User: How does a small helical protein grip a surface where greasy side chains lie among histidines and charged groups? The target is a bacterial VOC family protein, and the binder has 73 residues.

Target: MSFESKDTAAREGKGGGLQINPYLFFNGNCEAAFTYYAEILGGTIVAMLPHEGTPAAEQVPAEWLGKVLHAKLKIGDQFLMASDAPPGRFAPPQGFSVNINIESPQEAERIFEALAKDGKVTMPIGQTFWALRFGMLVDQFGTPWMINCQEAS

Starting binder: QSKEELLEQFIAAAKEIMESLLEKNKDDKEKQKKIKNAYKKMVDYAKKEVLSQPADYMREVQMRFLMYLSYMQ

Computed backbone of the complex, before any changes:
Amino acid sequence: MSFESKDTAAREGKGGGLQINPYLFFNGNCEAAFTYYAEILGGTIVAMLPHEGTPAAEQVPAEWLGKVLHAKLKIGDQFLMASDAPPGRFAPPQGFSVNINIESPQEAERIFEALAKDGKVTMPIGQTFWALRFGMLVDQFGTPWMINCQEAS
Amino acid sequence: QSKEELLEQFIAAAKEIMESLLEKNKDDKEKQKKIKNAYKKMVDYAKKEVLSQPADYMREVQMRFLMYLSYMQ
């Protein structure tokens, strides 16, 4: 057993040091979306940088100056990142979902209902043969989510 | 990774993108000027900000600059 391996994993907060952070693109509502996710998931916005005042401002129309060049949301030791795609480069997200694993059925239902508000439920949250609670939705900002609640063991 | 190394890596990446874009647009002098100007302003901003901001924040902002530069193709 190597002390270096254990020390490195402890310092990075996860084994192996690898992090996978979803980077989401919005069509002008990134700030509203990340503010809402921070409230629902108990996170902290650690970056919210508009285009205005940066060199990227010259690459967007005037109405995009206040839109988000880069945002970062911390949830526990994990992060989501996002920005508002410049006009003409936005496409609705397809072919994936952001999956939330939760051990508490009450938290799974709370989070599902909050994310589904003004969105579209694609599979109602409920018990399945593999999960205490499972549900799928597209939220009001266009982000596709899965909520998966399974017993710890 | 030091902030100086981060800046050097960004400049190298941005220059590579700029040079590829200039070649792709070798017959469009107006667009070449826009590409060179964008490159220069992004590098100048990064040089100004890199010592005063956290390294992870600057890395992420610089990534967005590289994306915007690459969109100019």

Model: It has to cover the nonpolar patches while giving polar groups partners in place of water. The binder's third helix lies across target strands bearing Y23, F25, L69, H70 and K72, and reaches the loop at P86. Its second helix meets target T54, P55 and E58. Nothing here has been made or assayed, so all structures and binding effects are predictions.

User: What do the binder substitutions A38V and M63E do together?

Model: Predicted affinity decreases sharply, and no reliable binding pose emerges. In the starting design, A38 only grazes target Q59, while M63 rests against target Y23. Glutamate may bury a charge beside that ring, or valine may crowd the second helix. The start remains the incumbent, the best design so far.

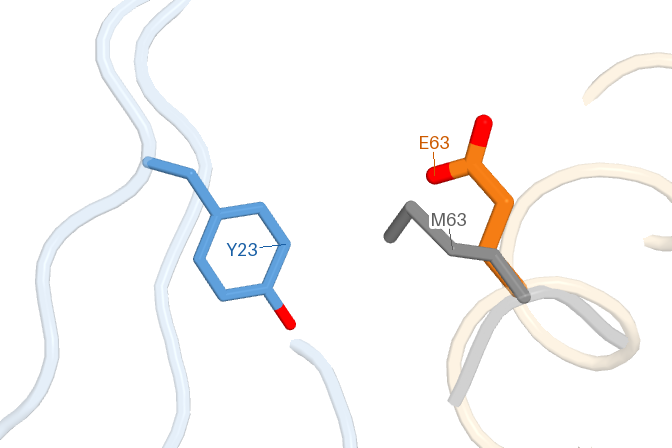
M63E near target Y23, overlaid on the starting pose, with the old side chain gray, the new orange and the target blue. Only one of the repeated predictions is pictured each time, with dashes for its possible hydrogen bonds; the text counts only contacts that most of the models share.

User: What about M42N with F65L?

Model: This pair is predicted to be helpful and becomes the incumbent. Both positions, on the second and third helices respectively, touch target P55 before and after. Elsewhere, binder Y68 gains a backbone hydrogen bond with target Q59, and binder M72 reaches Q59 too. Binder M67 loses target F25, and Y68 loses target V60. Smaller side chains may let the helices settle differently, though neither substitution can be credited alone.

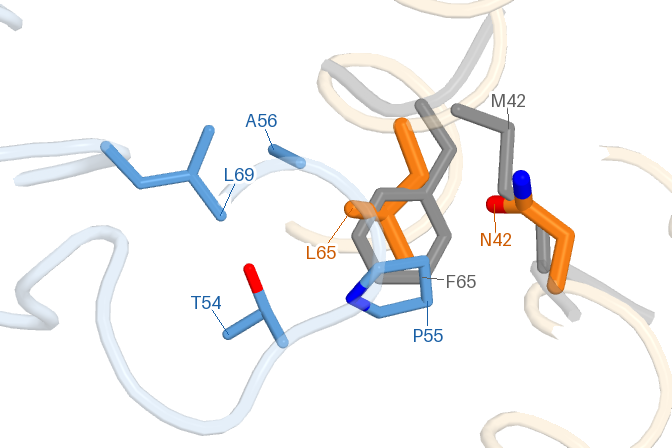
M42N and F65L beside target T54, P55, A56 and L69.

User: And L51E, on the second helix?

Model: It scores below the incumbent and is dropped. Neither residue keeps a lasting contact with the target, so the interface offers no explanation. Leucine may support the binder's own fold.

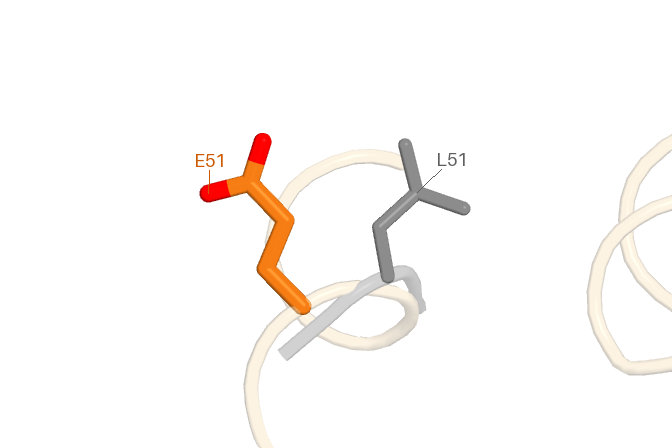
L51E, with no target residue near enough to draw.

User: How does R64F with M72E fare?

Model: It is a far poorer predicted binder, with no dependable placement. The incumbent's R64, midway along the third helix, hydrogen-bonds to target Y23, S83 and the L69 backbone, and lies against target H70. Phenylalanine cannot make those bonds. Glutamate also puts a charge where binder M72 meets target Q59, so either change could be responsible.

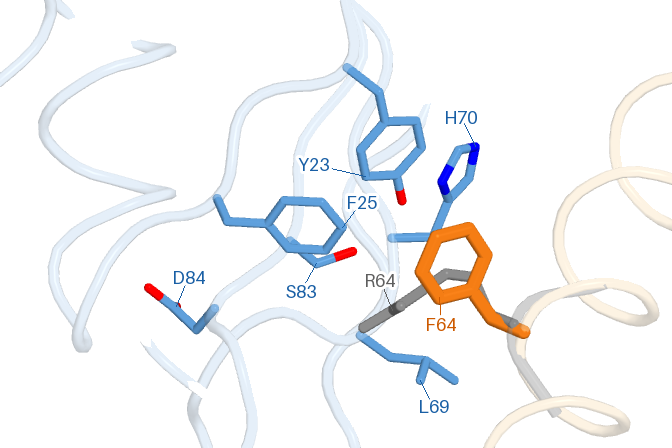
R64F among target Y23, L69, H70 and S83.

User: What does R64Q do alone?

Model: It is predicted to be harmless, scoring about level, and the incumbent keeps arginine. Glutamine retains the hydrogen bond to target Y23 and contact with target L69, but gives up the bonds to S83 and the L69 backbone. Apparently a flexible polar side chain can serve here without a positive charge.

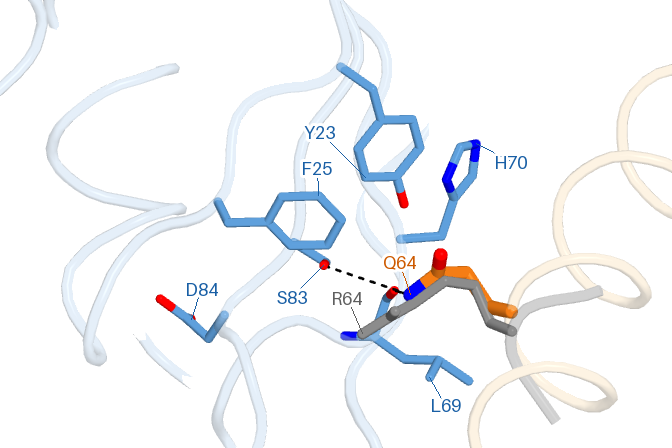
R64Q among target Y23, L69, H70 and S83.

User: And R64H with L69T?

Model: The design is predicted to bind much worse, and its pose is uncertain. Histidine is polar, but shorter and stiffer than arginine, so it may miss the target partners. Binder L69 only brushes target Q59, yet threonine's branching near the backbone could weaken the helix.

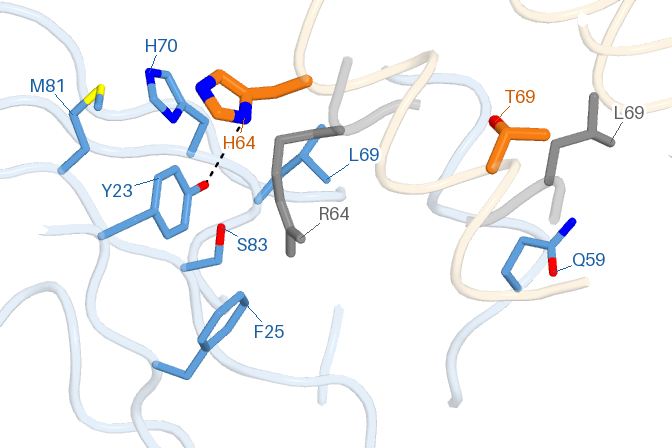
R64H and L69T near target Y23, Q59, L69 and S83.

User: What happens with L69I and Y71R?

Model: They score far below the incumbent, without a convincing complex. Binder Y71, near the end of the third helix, rests on target P86 and R89. Arginine there would bring like charges together, a plausible cause, although isoleucine's effect at binder position 69 cannot be separated out.

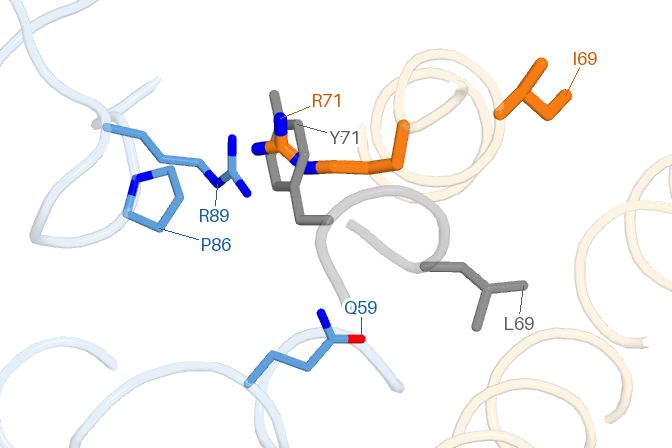
L69I and Y71R overlaid on the incumbent's pose, near target Q59, P86 and R89.

User: What about Y45L with R64Y?

Model: These are predicted to be very harmful, leaving no trustworthy pose. Binder Y45 covers target T54 and P55 from the second helix, and leucine lacks its flat face for the proline. Tyrosine at binder position 64 may also be too rigid to reach arginine's partners.

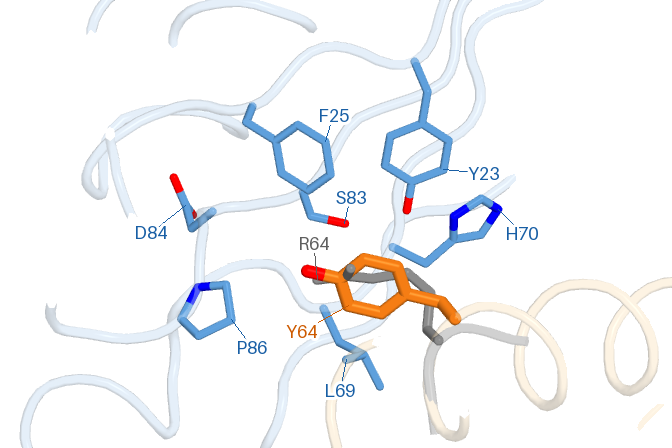
R64Y among target Y23, L69, H70 and S83.

User: How do E60D and M72L compare?

Model: Predicted affinity increases, making this the new incumbent. Like glutamate, binder D60 hydrogen-bonds to target H70 and forms a salt bridge with target K72, and it now also touches target M81. Binder L72 keeps methionine's contact with target Q59. Both new side chains are less flexible and may cost less to immobilize, but their contributions are not separated.

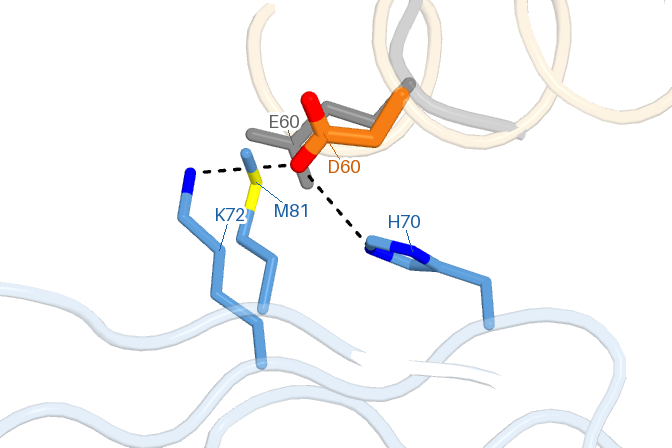
E60D beside target H70, K72 and M81.

User: And Y68M, on the third helix?

Model: It is a better predicted binder and takes over as incumbent. Methionine keeps tyrosine's contacts with target A56, Q59 and P86, including the backbone hydrogen bond with Q59. It gives up target L69 and the hydrogen bond to target H51. Meanwhile, binder M67 regains target F25, and binder R64 settles against target S83 while losing its bond to Y23. A slimmer side chain may seat the helix well enough to outweigh the lost bonds.

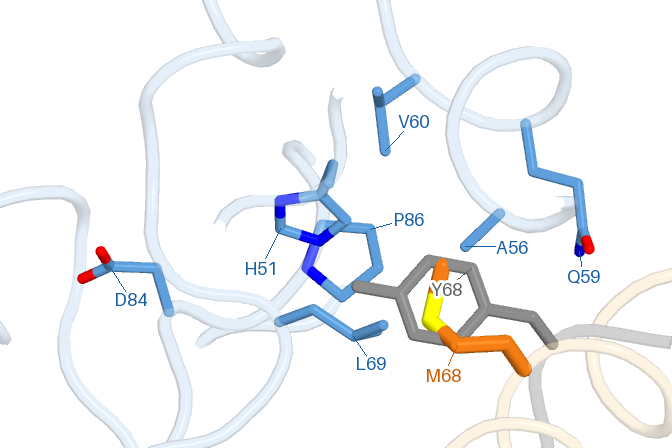
Y68M among target H51, A56, Q59, L69 and P86.

User: What if N42M and D60E restore two starting residues?

Model: The design is predicted to bind worse, so N42 and D60 stay. Methionine still touches target P55, while glutamate keeps the salt bridge to target K72 and hydrogen-bonds to target H70. No obvious loss of contact explains the decline, and either reversal could cause it.

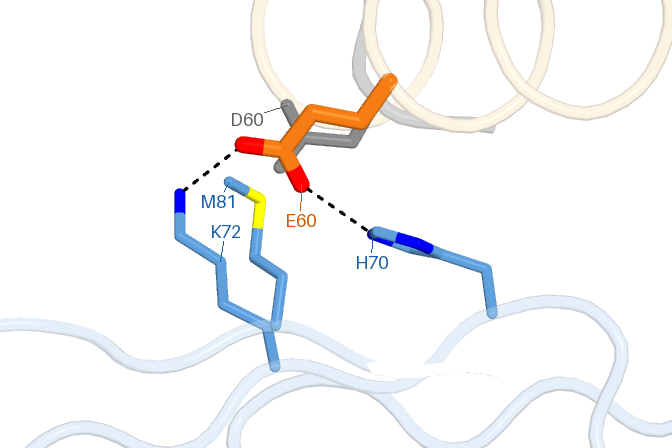
D60E beside target H70, K72 and M81.

User: What do Y57R and L72N do?

Model: Predicted affinity decreases steeply, and the binder cannot be placed with confidence. At opposite ends of the third helix, Y57 lies against target A47 and L72 against target Q59. Both substitutions make a contact more polar, which may make it costlier to bury.

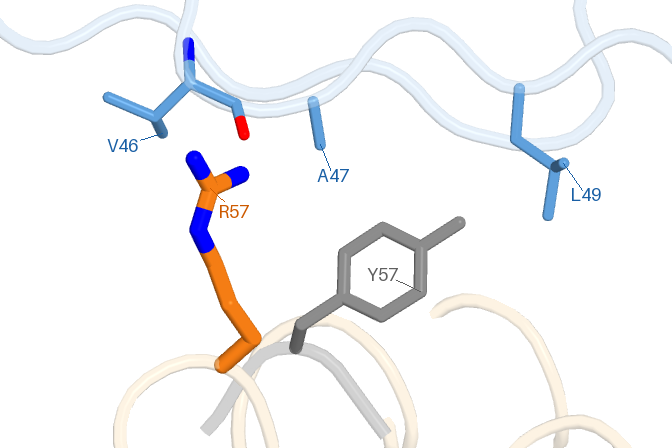
Y57R overlaid on the incumbent's pose, near target V46, A47 and L49.

User: How about D60L?

Model: This substitution is predicted to be strongly harmful, with no reliable pose. Leucine is close to aspartate in shape and might suit target M81, but it cannot form the salt bridge with target K72. Since both acids support a modelled complex, the carboxylate probably matters.

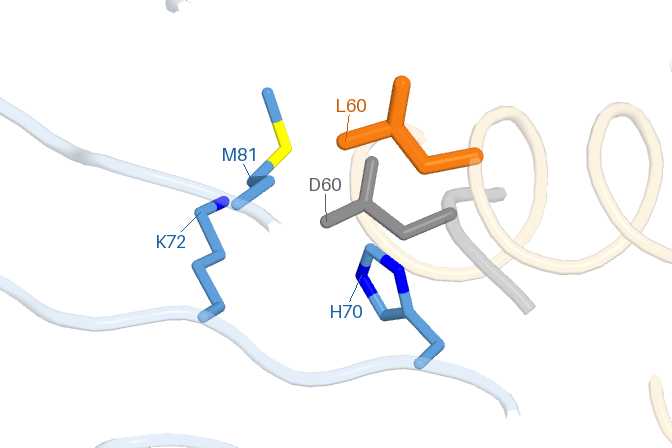
D60L beside target H70, K72 and M81.

User: And R64W with L72R?

Model: The pair scores far below the incumbent and yields no credible complex. Tryptophan may be too bulky where binder R64 bonds to target S83 and the L69 backbone. Arginine also replaces the nonpolar contact between binder L72 and target Q59, so the cause is ambiguous.

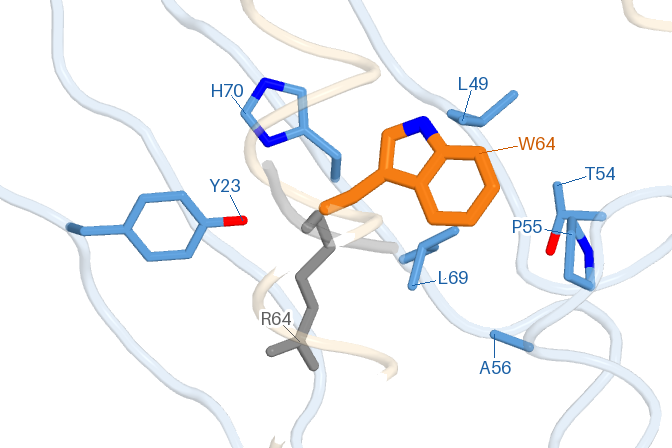
R64W near target Y23, L49, L69 and H70.

User: What does D56Y do?

Model: It makes a much poorer predicted binder, whose placement is unresolved. Binder D56 has no persistent target contact, so the contacts do not explain this. Near the start of the third helix, aspartate may stabilize the first turn, or tyrosine may simply get in the way.

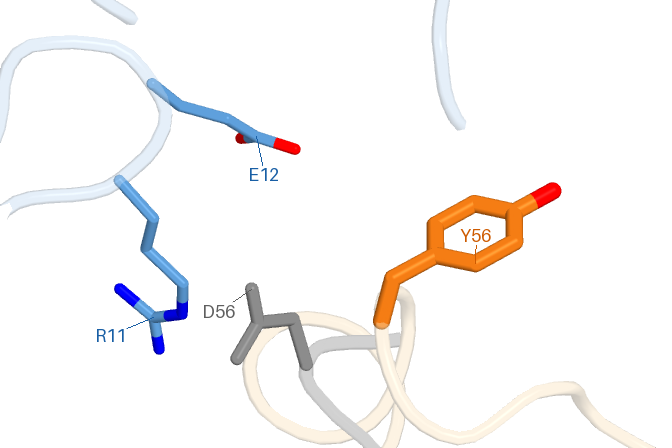
D56Y overlaid on the incumbent's pose, near target R11 and E12.

User: And Y71L?

Model: Predicted affinity decreases, and tyrosine stays. Leucine still touches target P86 and R89, and even adds a backbone hydrogen bond with R89. An aromatic face may suit the proline ring and arginine's flat, charged end better.

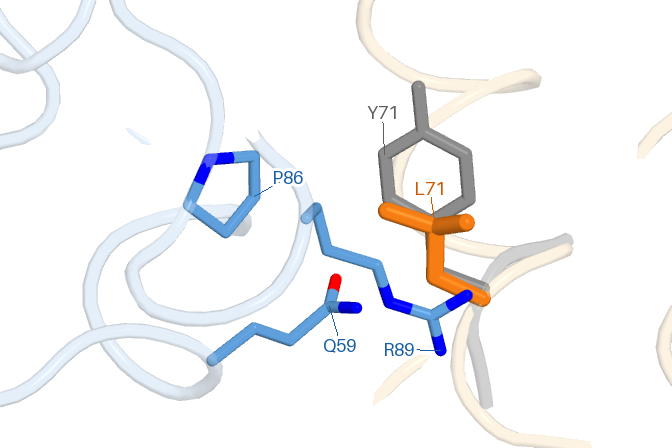
Y71L near target Q59, P86 and R89.

User: Which design is best overall, and what does this target want?

Model: The best carries M42N, E60D, F65L, Y68M and M72L. It is predicted to bind far better than the start, with a confidently modelled interface.

Its sequence is: QSKEELLEQFIAAAKEIMESLLEKNKDDKEKQKKIKNAYKKNVDYAKKEVLSQPADYMRDVQMRLLMMLSYLQ

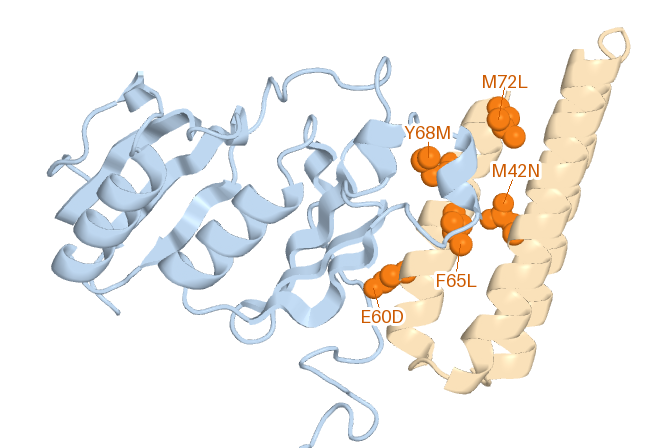
The final complex, with the target pale blue, the binder pale orange and side chains that differ from the start as orange spheres.

The predictions favor a largely nonpolar third helix with well-placed polar groups. Binder position 60 wants an acid facing target K72, with aspartate in the best design. Position 64 suits a flexible hydrogen-bond donor, arginine or glutamine, near target L69. Methionine is preferred to tyrosine at binder 68, against target A56, Q59 and P86, while tyrosine is preferred to leucine at 71, against target P86 and R89.

Less firmly established are binder Y57, V61, M63, M67 and L72, which cover target A47, L49, Y23, F25 and Q59 respectively. Binder N42, Y45 and L65 surround target P55, while binder N37 and K41 pair with target E58.

The predictions argue against losing the acid at binder 60, and against casually replacing binder L51 or D56 just because they lack target contacts. Rings at binder 64, and charged or polar replacements at 57, 63, 71 and 72, also look unfavorable, though that evidence comes only from paired substitutions.